# Mutations in a minibinder against a nucleotidyltransferase domain

The binder covered a surface of helices, strands and loops on a polymerase beta nucleotidyltransferase domain-containing protein from Acidimicrobiia. This surface combined arginine-rich helices, acidic loop residues, exposed loop backbone and a patch of tyrosines and prolines. The 69-residue binder met it mainly with two helices.

Target sequence: MSAGYAVIDGKAAYDGRTLAEWLPDILDELVAAADPQRIVLFGSVARADDGPDSDIDMMVVLSHLDYARRRELTSHLRSSLSSPAPIQLFLTDDRECRRRRDVVGSMHYNPLREGRLVHERARRVADQLPPPDAPVLEPGRRPMLLSVLRGR

Starting binder: MKPKIKSEEDLNRYESYQENLERIENKIISLSEYMIKQGFADSPHFQRRLRDAIDAFDKLKDEYMKEFF

Modelled complex:
């Protein structure tokens, strides 16, 4: 049952698990290996219309990526994953996402429009509001406590 | 050999071709490695997927070379 490649209800399965069933373990390994800022799942698995030929497509967004080494680092990261499922990784960073998100045909275009955010590093405390029993805010400067003083 | 890039739009297309060619190349490598590891060299399913990926790579590479070189 769990050996090799099979098709279950029209979906590719590797070692008895569909691509979607592999995803949690793959995400755990990616986070452990690269500590990415976020991971965006895209393509057929994200749409839940994956078939016998499908891959798992993921955009791995780092805080900073030395783009001269992107291919090398992608290969190393891919080789560190234990899943037998076919995984396509696209390593990038926030700068390139901003620069290329509107370039039709780029690897950034579709994931940033129709992809699913499947991992995000914890948000900064400044974006969280205090519990409802927080002190009443001073009327002067707008409720900086509400924003946690976006100290940025 | 230096690519023919005359504008920001050309540069964006050039980079997009490089990214997409890399993606297909990685797919070819992954399929080949899995077929070897599992002993699926004779599998019609995996042979077809590999041929399709190679054909897609060759087609995109030809377009890339014609446009920029």
């Amino acid at each position: 049952m769990s050996a090799g490649y099979a098709v279950i209800d029209g979906k590719a399965a590797y070692d008895g698990r569909t691509l979607a069933e592999w995803l949690p373990d793959i995400l755990d390994e990616l986070v452990a290996a690269a500590d990415p800022q976020r991971i965006v799942l895209f393509g057929s698995v994200a749409r839940a219309d994956d078939g016998p030929d499908s891959d798992i497509d993921m955009m791995v967004v780092l805080s900073h990526l030395d783009y001269a080494r992107r291919r090398e680092l992608t290969s190393h990261l891919r080789s560190s994953l234990s899943s037998p499922a076919p995984i396509q990784l696209f390593l990038t960073d926030d700068r390139e996402c901003r620069r290329r998100r509107d370039v039709v045909g780029s690897m950034h275009y579709n994931p940033l429009r129709e992809g699913r955010l499947v991992h995000e590093r914890a948000r900064r405390v400044a974006d969280q509001l205090p519990p409802p029993d927080a002190p009443v805010l001073e009327p002067g400067r707008r409720p900086m406590l509400l924003s946690v003083l976006r100290g940025r | 050999m230096k690519p023919k890039i005359k504008s920001e739009e050309d540069l964006n297309r050039y980079e997009s071709y490089q990214e997409n060619l890399e993606r297909i190349e990685n797919k070819i490598i992954s399929l080949s490695e899995y077929m070897i590891k599992q002993g699926f060299a004779d599998s019609p399913h995996f042979q077809r997927r590999l041929r399709d990926a190679i054909d897609a790579f060759d087609k995109l590479k030809d377009e890339y070379m014609k446009e920029f070189f």

All structures and binding effects described here were computed, and none was measured. Each trial mutated the reference, meaning the best binder so far, and was compared with it.

## 1. Positions 12 and 34

The first helix received phenylalanine in place of Asn12, which touched target Val103, and glycine in place of Tyr34, which lay against target Tyr14. The variant was predicted to bind much more weakly. Phe12 reached target Arg99, Arg100 and Val103, but Gly34 made no lasting contact. Lost packing and glycine's poor helix propensity may have contributed.

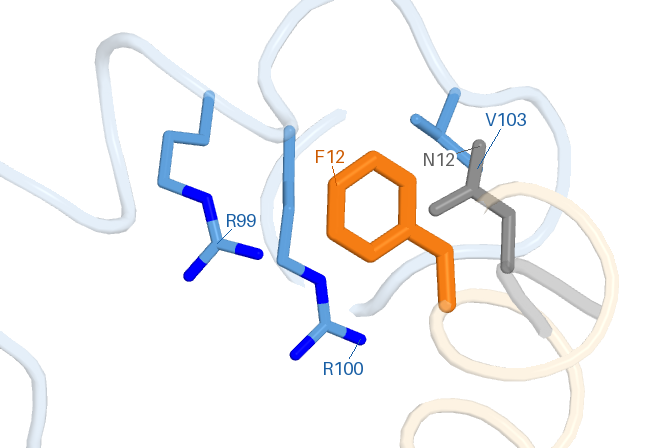
Phenylalanine in place of Asn12 near target Arg99, Arg100 and Val103, with the old side chain gray, the new one orange and target residues blue. Dashes in these pictures mark polar contacts in a single prediction; the text goes by what most predictions agree on, which may be fewer bonds.

## 2. Positions 16 and 25

Leucine in place of Ser16 accompanied glutamine in place of Glu25. The original residues formed a hydrogen bond with target Arg100 and a salt bridge with target Arg71, respectively. Much weaker binding was predicted, with no reliable placement of the binder. Removing a hydroxyl and a charge may have loosened both arginine contacts.

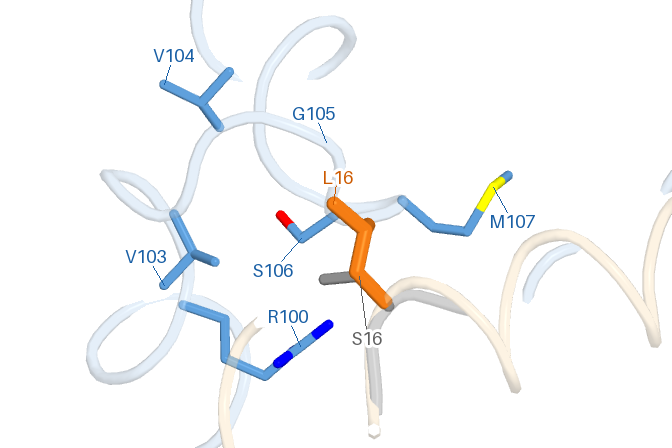
Leucine in place of Ser16, overlaid on the reference pose beside target Arg100 and Val103 to Met107.

## 3. Position 20

This trial put histidine in place of Asn20, which hydrogen-bonded to the backbone of target Gly105. Predicted binding was essentially unchanged. His20 preserved that bond and added packing against target Met107, apparently to little effect. Asparagine was retained.

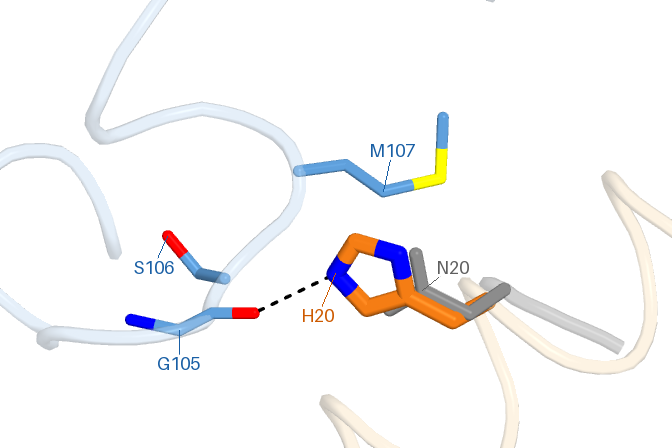
Histidine in place of Asn20 beside target Gly105, Ser106 and Met107.

## 4. Positions 22 and 45

Aspartate stood in place of Glu22, which bridged target Arg70 and Arg71, and phenylalanine in place of His45, a second-helix residue that hydrogen-bonded to target Tyr5 and touched Pro52. The pair was predicted to bind far more weakly, and its pose was uncertain. Aspartate's shorter reach or phenylalanine's lack of polar groups could have been responsible.

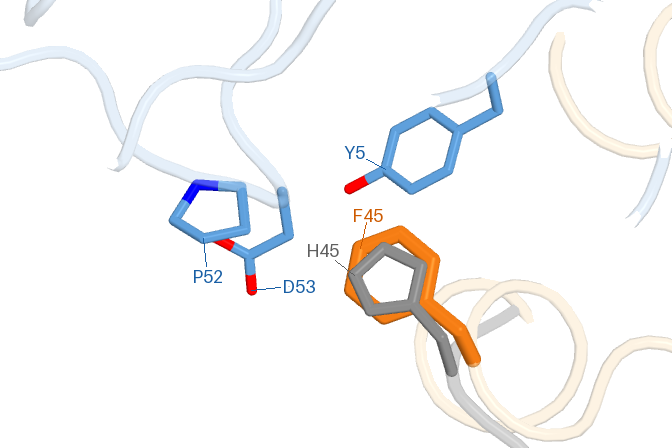
Phenylalanine in place of His45 near target Tyr5, Pro52 and Asp53.

## 5. Positions 20 and 37

Histidine in place of Asn20, the partner of target Gly105, was combined with arginine in place of Lys37, which had no stable target contact. This design was predicted to bind more tightly and became the reference. His20 behaved as before, while Arg37 stayed off the target. Since histidine alone had been neutral, arginine presumably contributed, although the contacts did not show how.

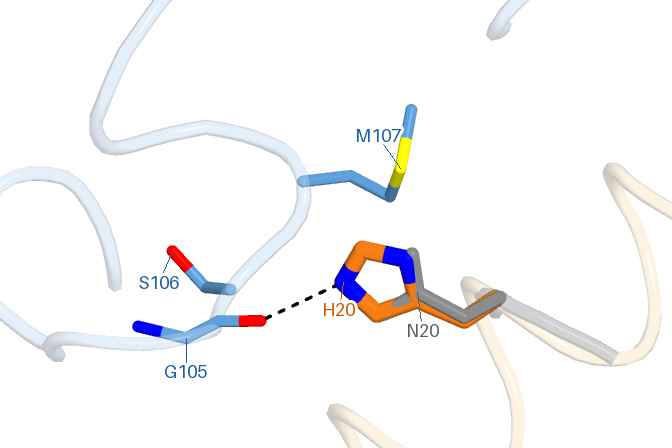
Histidine in place of Asn20 alongside target Gly105 to Met107.

## 6. Position 34

The next mutation was methionine in place of Tyr34, the neighbor of target Tyr14. Tighter binding was predicted, and methionine was carried forward. It packed against both Tyr14 and Pro86 of the target. Binder Gln38 also gained packing and a backbone hydrogen bond at target Pro84, and binder Phe46 reached Tyr14. The flexible, unbranched side chain probably let this hydrophobic patch fit together more closely.

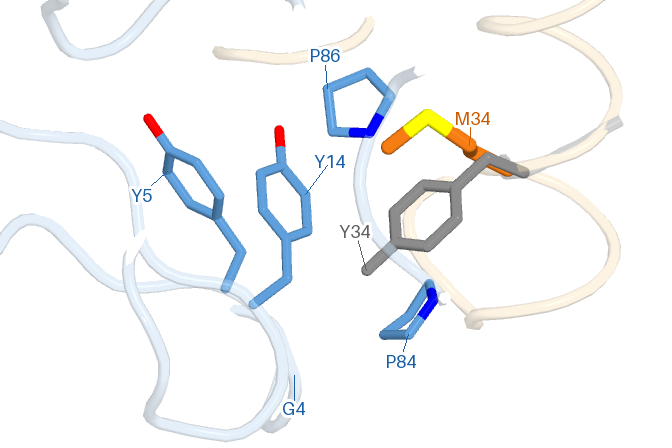
Methionine in place of Tyr34 near target Tyr14, Pro84 and Pro86.

## 7. Positions 16 and 39

Glycine in place of Ser16, the hydrogen-bond partner of target Arg100, was paired with glutamine in place of Gly39, a loop residue without a persistent target contact. The result was predicted to bind more weakly. Gly16 lost the bond and only grazed the target, while Gln39 brushed target Met1. The missing bond or altered backbone flexibility at either site may explain the decline.

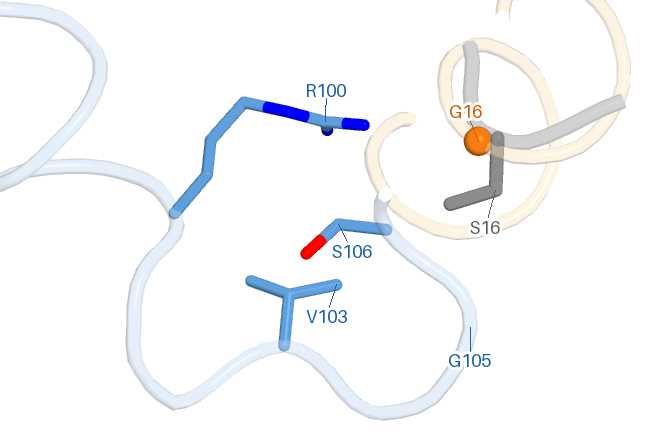
Glycine in place of Ser16 near target Arg100, Val103, Gly105 and Ser106.

## 8. Positions 16 and 34

Tyrosine in place of Ser16, which bonded to target Arg100, came with leucine in place of Met34, which spanned target Tyr14 and Pro86. Predicted binding fell sharply. Tyr16 rested on target Gly105 without bonding to Arg100, and Leu34 reached only Tyr14. Binder His20 and Gln38 also lost their hydrogen bonds to target backbone, suggesting a poorer fit at both sites.

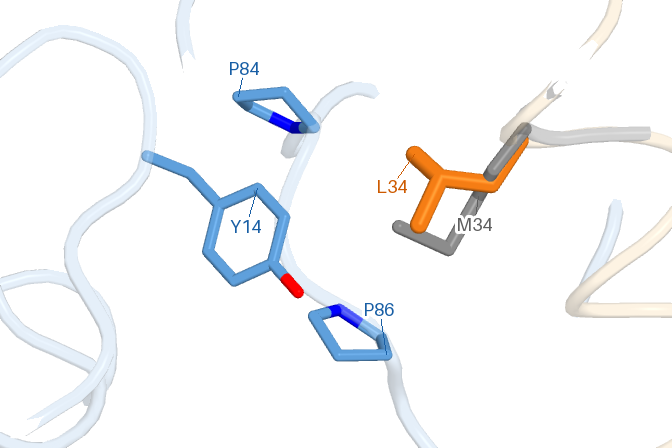
Leucine in place of Met34 near target Tyr14, Pro84 and Pro86.

## 9. Position 16

Asparagine was tried in place of Ser16, again the partner of target Arg100. The variant was predicted to bind about as tightly as the reference, which was kept. Asn16 maintained the bond, added others to the backbone of target Val104 and Ser106, and touched Gly105. A small amide evidently suited this loop, though extra bonds brought no clear benefit.

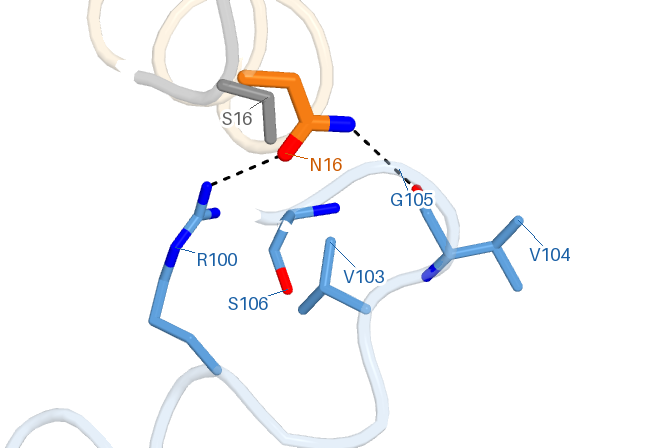
Asparagine in place of Ser16 beside target Arg100 and Val103 to Ser106.

## 10. Positions 15 and 38

Glutamine stood in place of Glu15, which formed salt bridges with target Arg99 and Arg100, and tyrosine in place of Gln38, which bonded to the backbone of target Pro84. Together they were predicted to bind more weakly. Gln15 kept only a hydrogen bond to Arg99. Tyr38 contacted target Ser2, Ala3 and Pro84 but lacked the Pro84 bond. These contacts probably failed to offset the lost polar interactions.

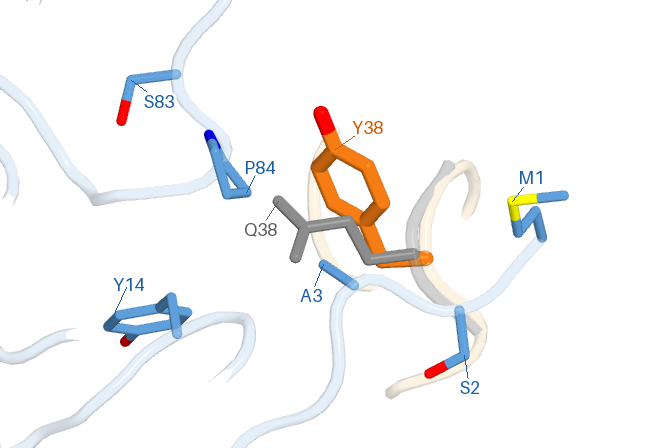
Tyrosine in place of Gln38 near target Met1 to Ala3, Tyr14 and Pro84.

## 11. Positions 16 and 29

Asparagine in place of Ser16, at target Arg100, was joined by aspartate in place of Ile29, which made no sustained target contact. The combination was predicted to bind more tightly and became the reference. Asn16 repeated its loop bonds, and Asp29 formed a salt bridge with target Arg71, while binder Glu22 gave up its bridges to target Arg70 and Arg71. Because asparagine alone had been neutral, the added charge beside this basic helix was the likelier cause.

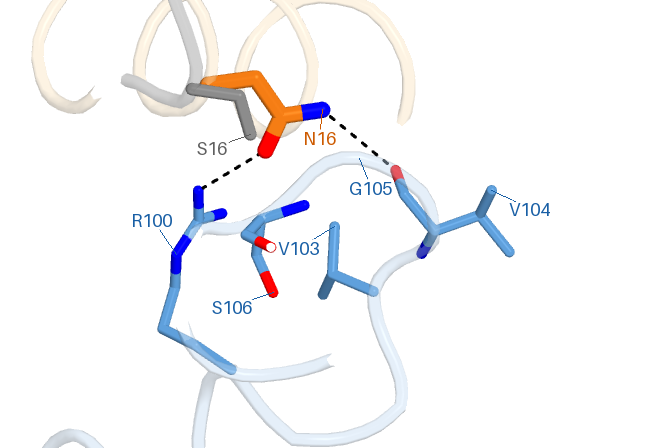
Asparagine in place of Ser16 with target Arg100 and the Val103 to Ser106 segment.

## 12. Position 45

This trial placed asparagine in place of His45, which contacted target Tyr5 and Pro52. No appreciable change in binding was predicted, so histidine stayed. Asn45 hydrogen-bonded to target Asp53, while binder Arg49 took up bonds to Tyr5 and Pro52 and moved its salt bridge from target Asp55 to Asp53. The polar network appeared able to compensate.

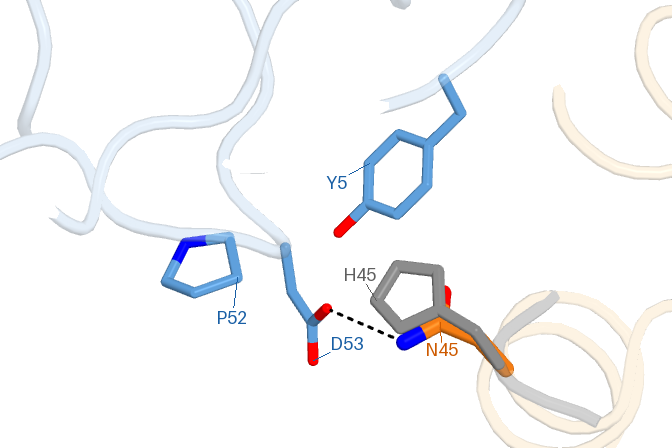
Asparagine in place of His45 near target Tyr5, Pro52 and Asp53.

## 13. Positions 30 and 48

Asparagine in place of Ser30, which touched target Arg78, accompanied histidine in place of Arg48, which bridged to target Asp53. Predicted binding remained similar, and neither was adopted. Asn30 bonded to target Gln88 and the Ile87 backbone, but His48 disengaged and binder Glu33 lost its bridge to Arg78. Gains and losses may have canceled.

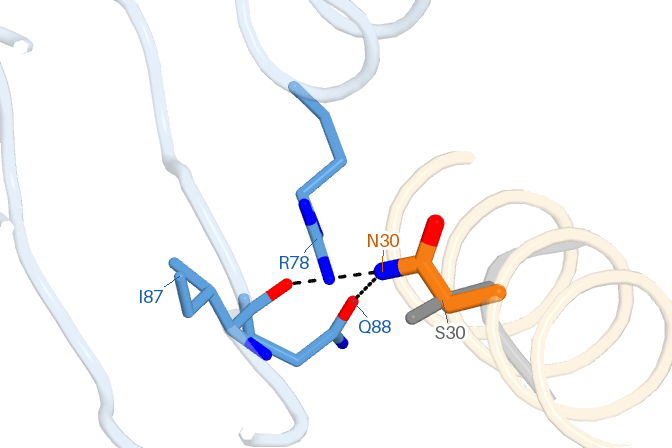
Asparagine in place of Ser30 near target Arg78, Ile87 and Gln88.

## 14. Position 25

Aspartate was introduced in place of Glu25, which packed and paired with target Arg71. The variant was predicted to bind comparably and was not kept. Asp25 preserved both interactions, suggesting that either acid's length sufficed here.

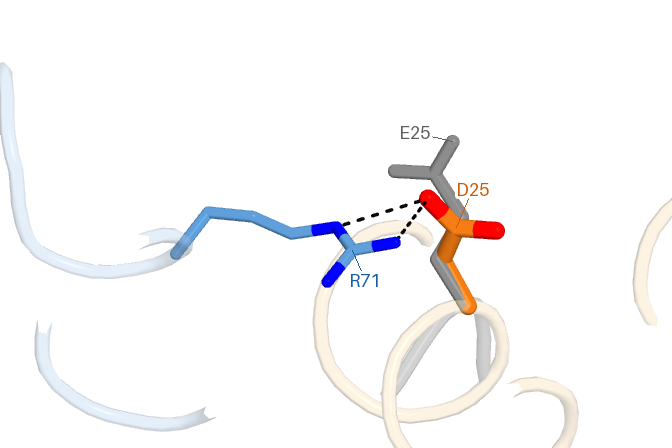
Aspartate in place of Glu25 beside target Arg71.

## 15. Positions 19 and 30

Aspartate in place of Glu19 was combined with threonine in place of Ser30, the neighbor of target Arg78. Glu19 bridged to target Arg100 and bonded to the Met107 backbone, but lay near the like-charged Glu96. Predicted binding held steady, and the reference stood. Asp19 bridged to target Arg70 instead and touched Phe90 and Met107, while Thr30 bonded to Arg78 and touched target Pro86. The exchange of partners seemed roughly even.

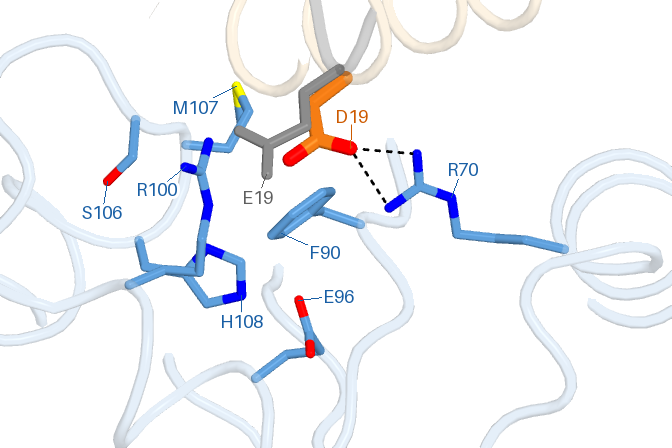
Aspartate in place of Glu19 among target Arg70, Phe90, Glu96, Arg100 and Met107.

## 16. Positions 16 and 20

Leucine stood in place of Asn16, which bonded to target Arg100, Val104 and Ser106, and tyrosine in place of His20, which contacted target Gly105 and Met107. The design was predicted to bind much more weakly. Tyr20 kept histidine's contacts, whereas Leu16 merely lay against Ser106. The lost hydrogen bonds were the likelier cause, although tyrosine's bulk could not be excluded.

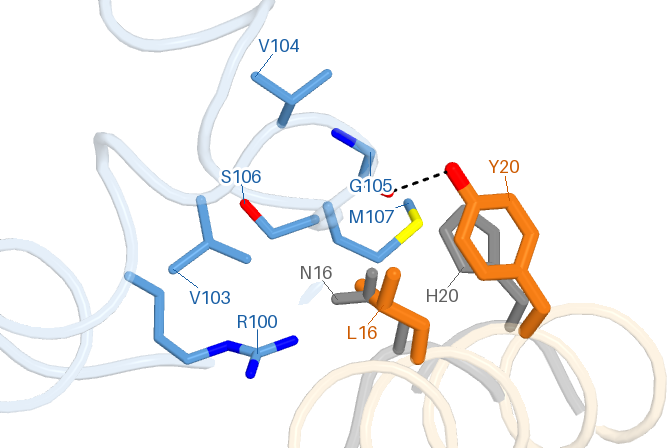
Leucine in place of Asn16 and tyrosine in place of His20 beside target Arg100 and Val103 to Met107.

## The resulting design and what the target favored

The best design came from trial 11 and carried Asn16, His20, Asp29, Met34 and Arg37. It was predicted to bind much more tightly than the starting binder, with a confidently modeled interface.

Final binder: MKPKIKSEEDLNRYENYQEHLERIENKIDSLSEMMIRQGFADSPHFQRRLRDAIDAFDKLKDEYMKEFF

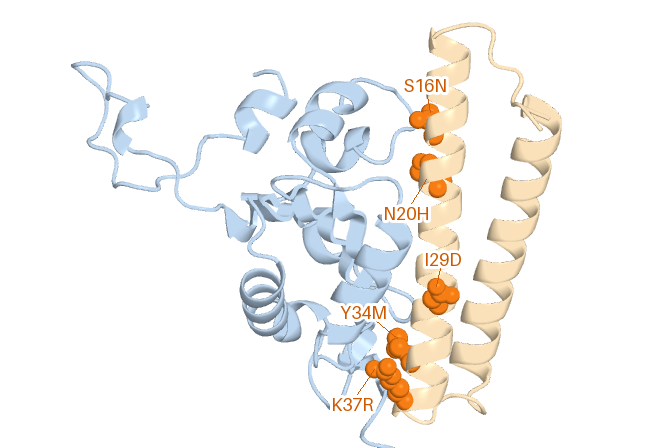
The final complex, with the target pale blue, the binder pale orange and side chains that differ from the start as orange spheres.

The predictions favored a binder that matched the target's charges. Acids at binder positions 15, 19, 25, 29 and 33 faced target arginines, while binder Arg23, Lys27, Arg48 and Arg49 met target Asp53, Asp55 and Asp57. Along the target's Val103 to Met107 loop, they favored serine or asparagine at position 16 and accepted asparagine or histidine at 20. At the tyrosine and proline patch, they favored methionine at 34, supported by binder Gln38 and Phe46, with a polar residue at 45.

The predictions argued against glycine or bulky residues at 16, glycine or leucine at 34, and neutralizing the acids at 15 or 25. Each of these was tested only alongside another mutation, so its individual cost remained uncertain.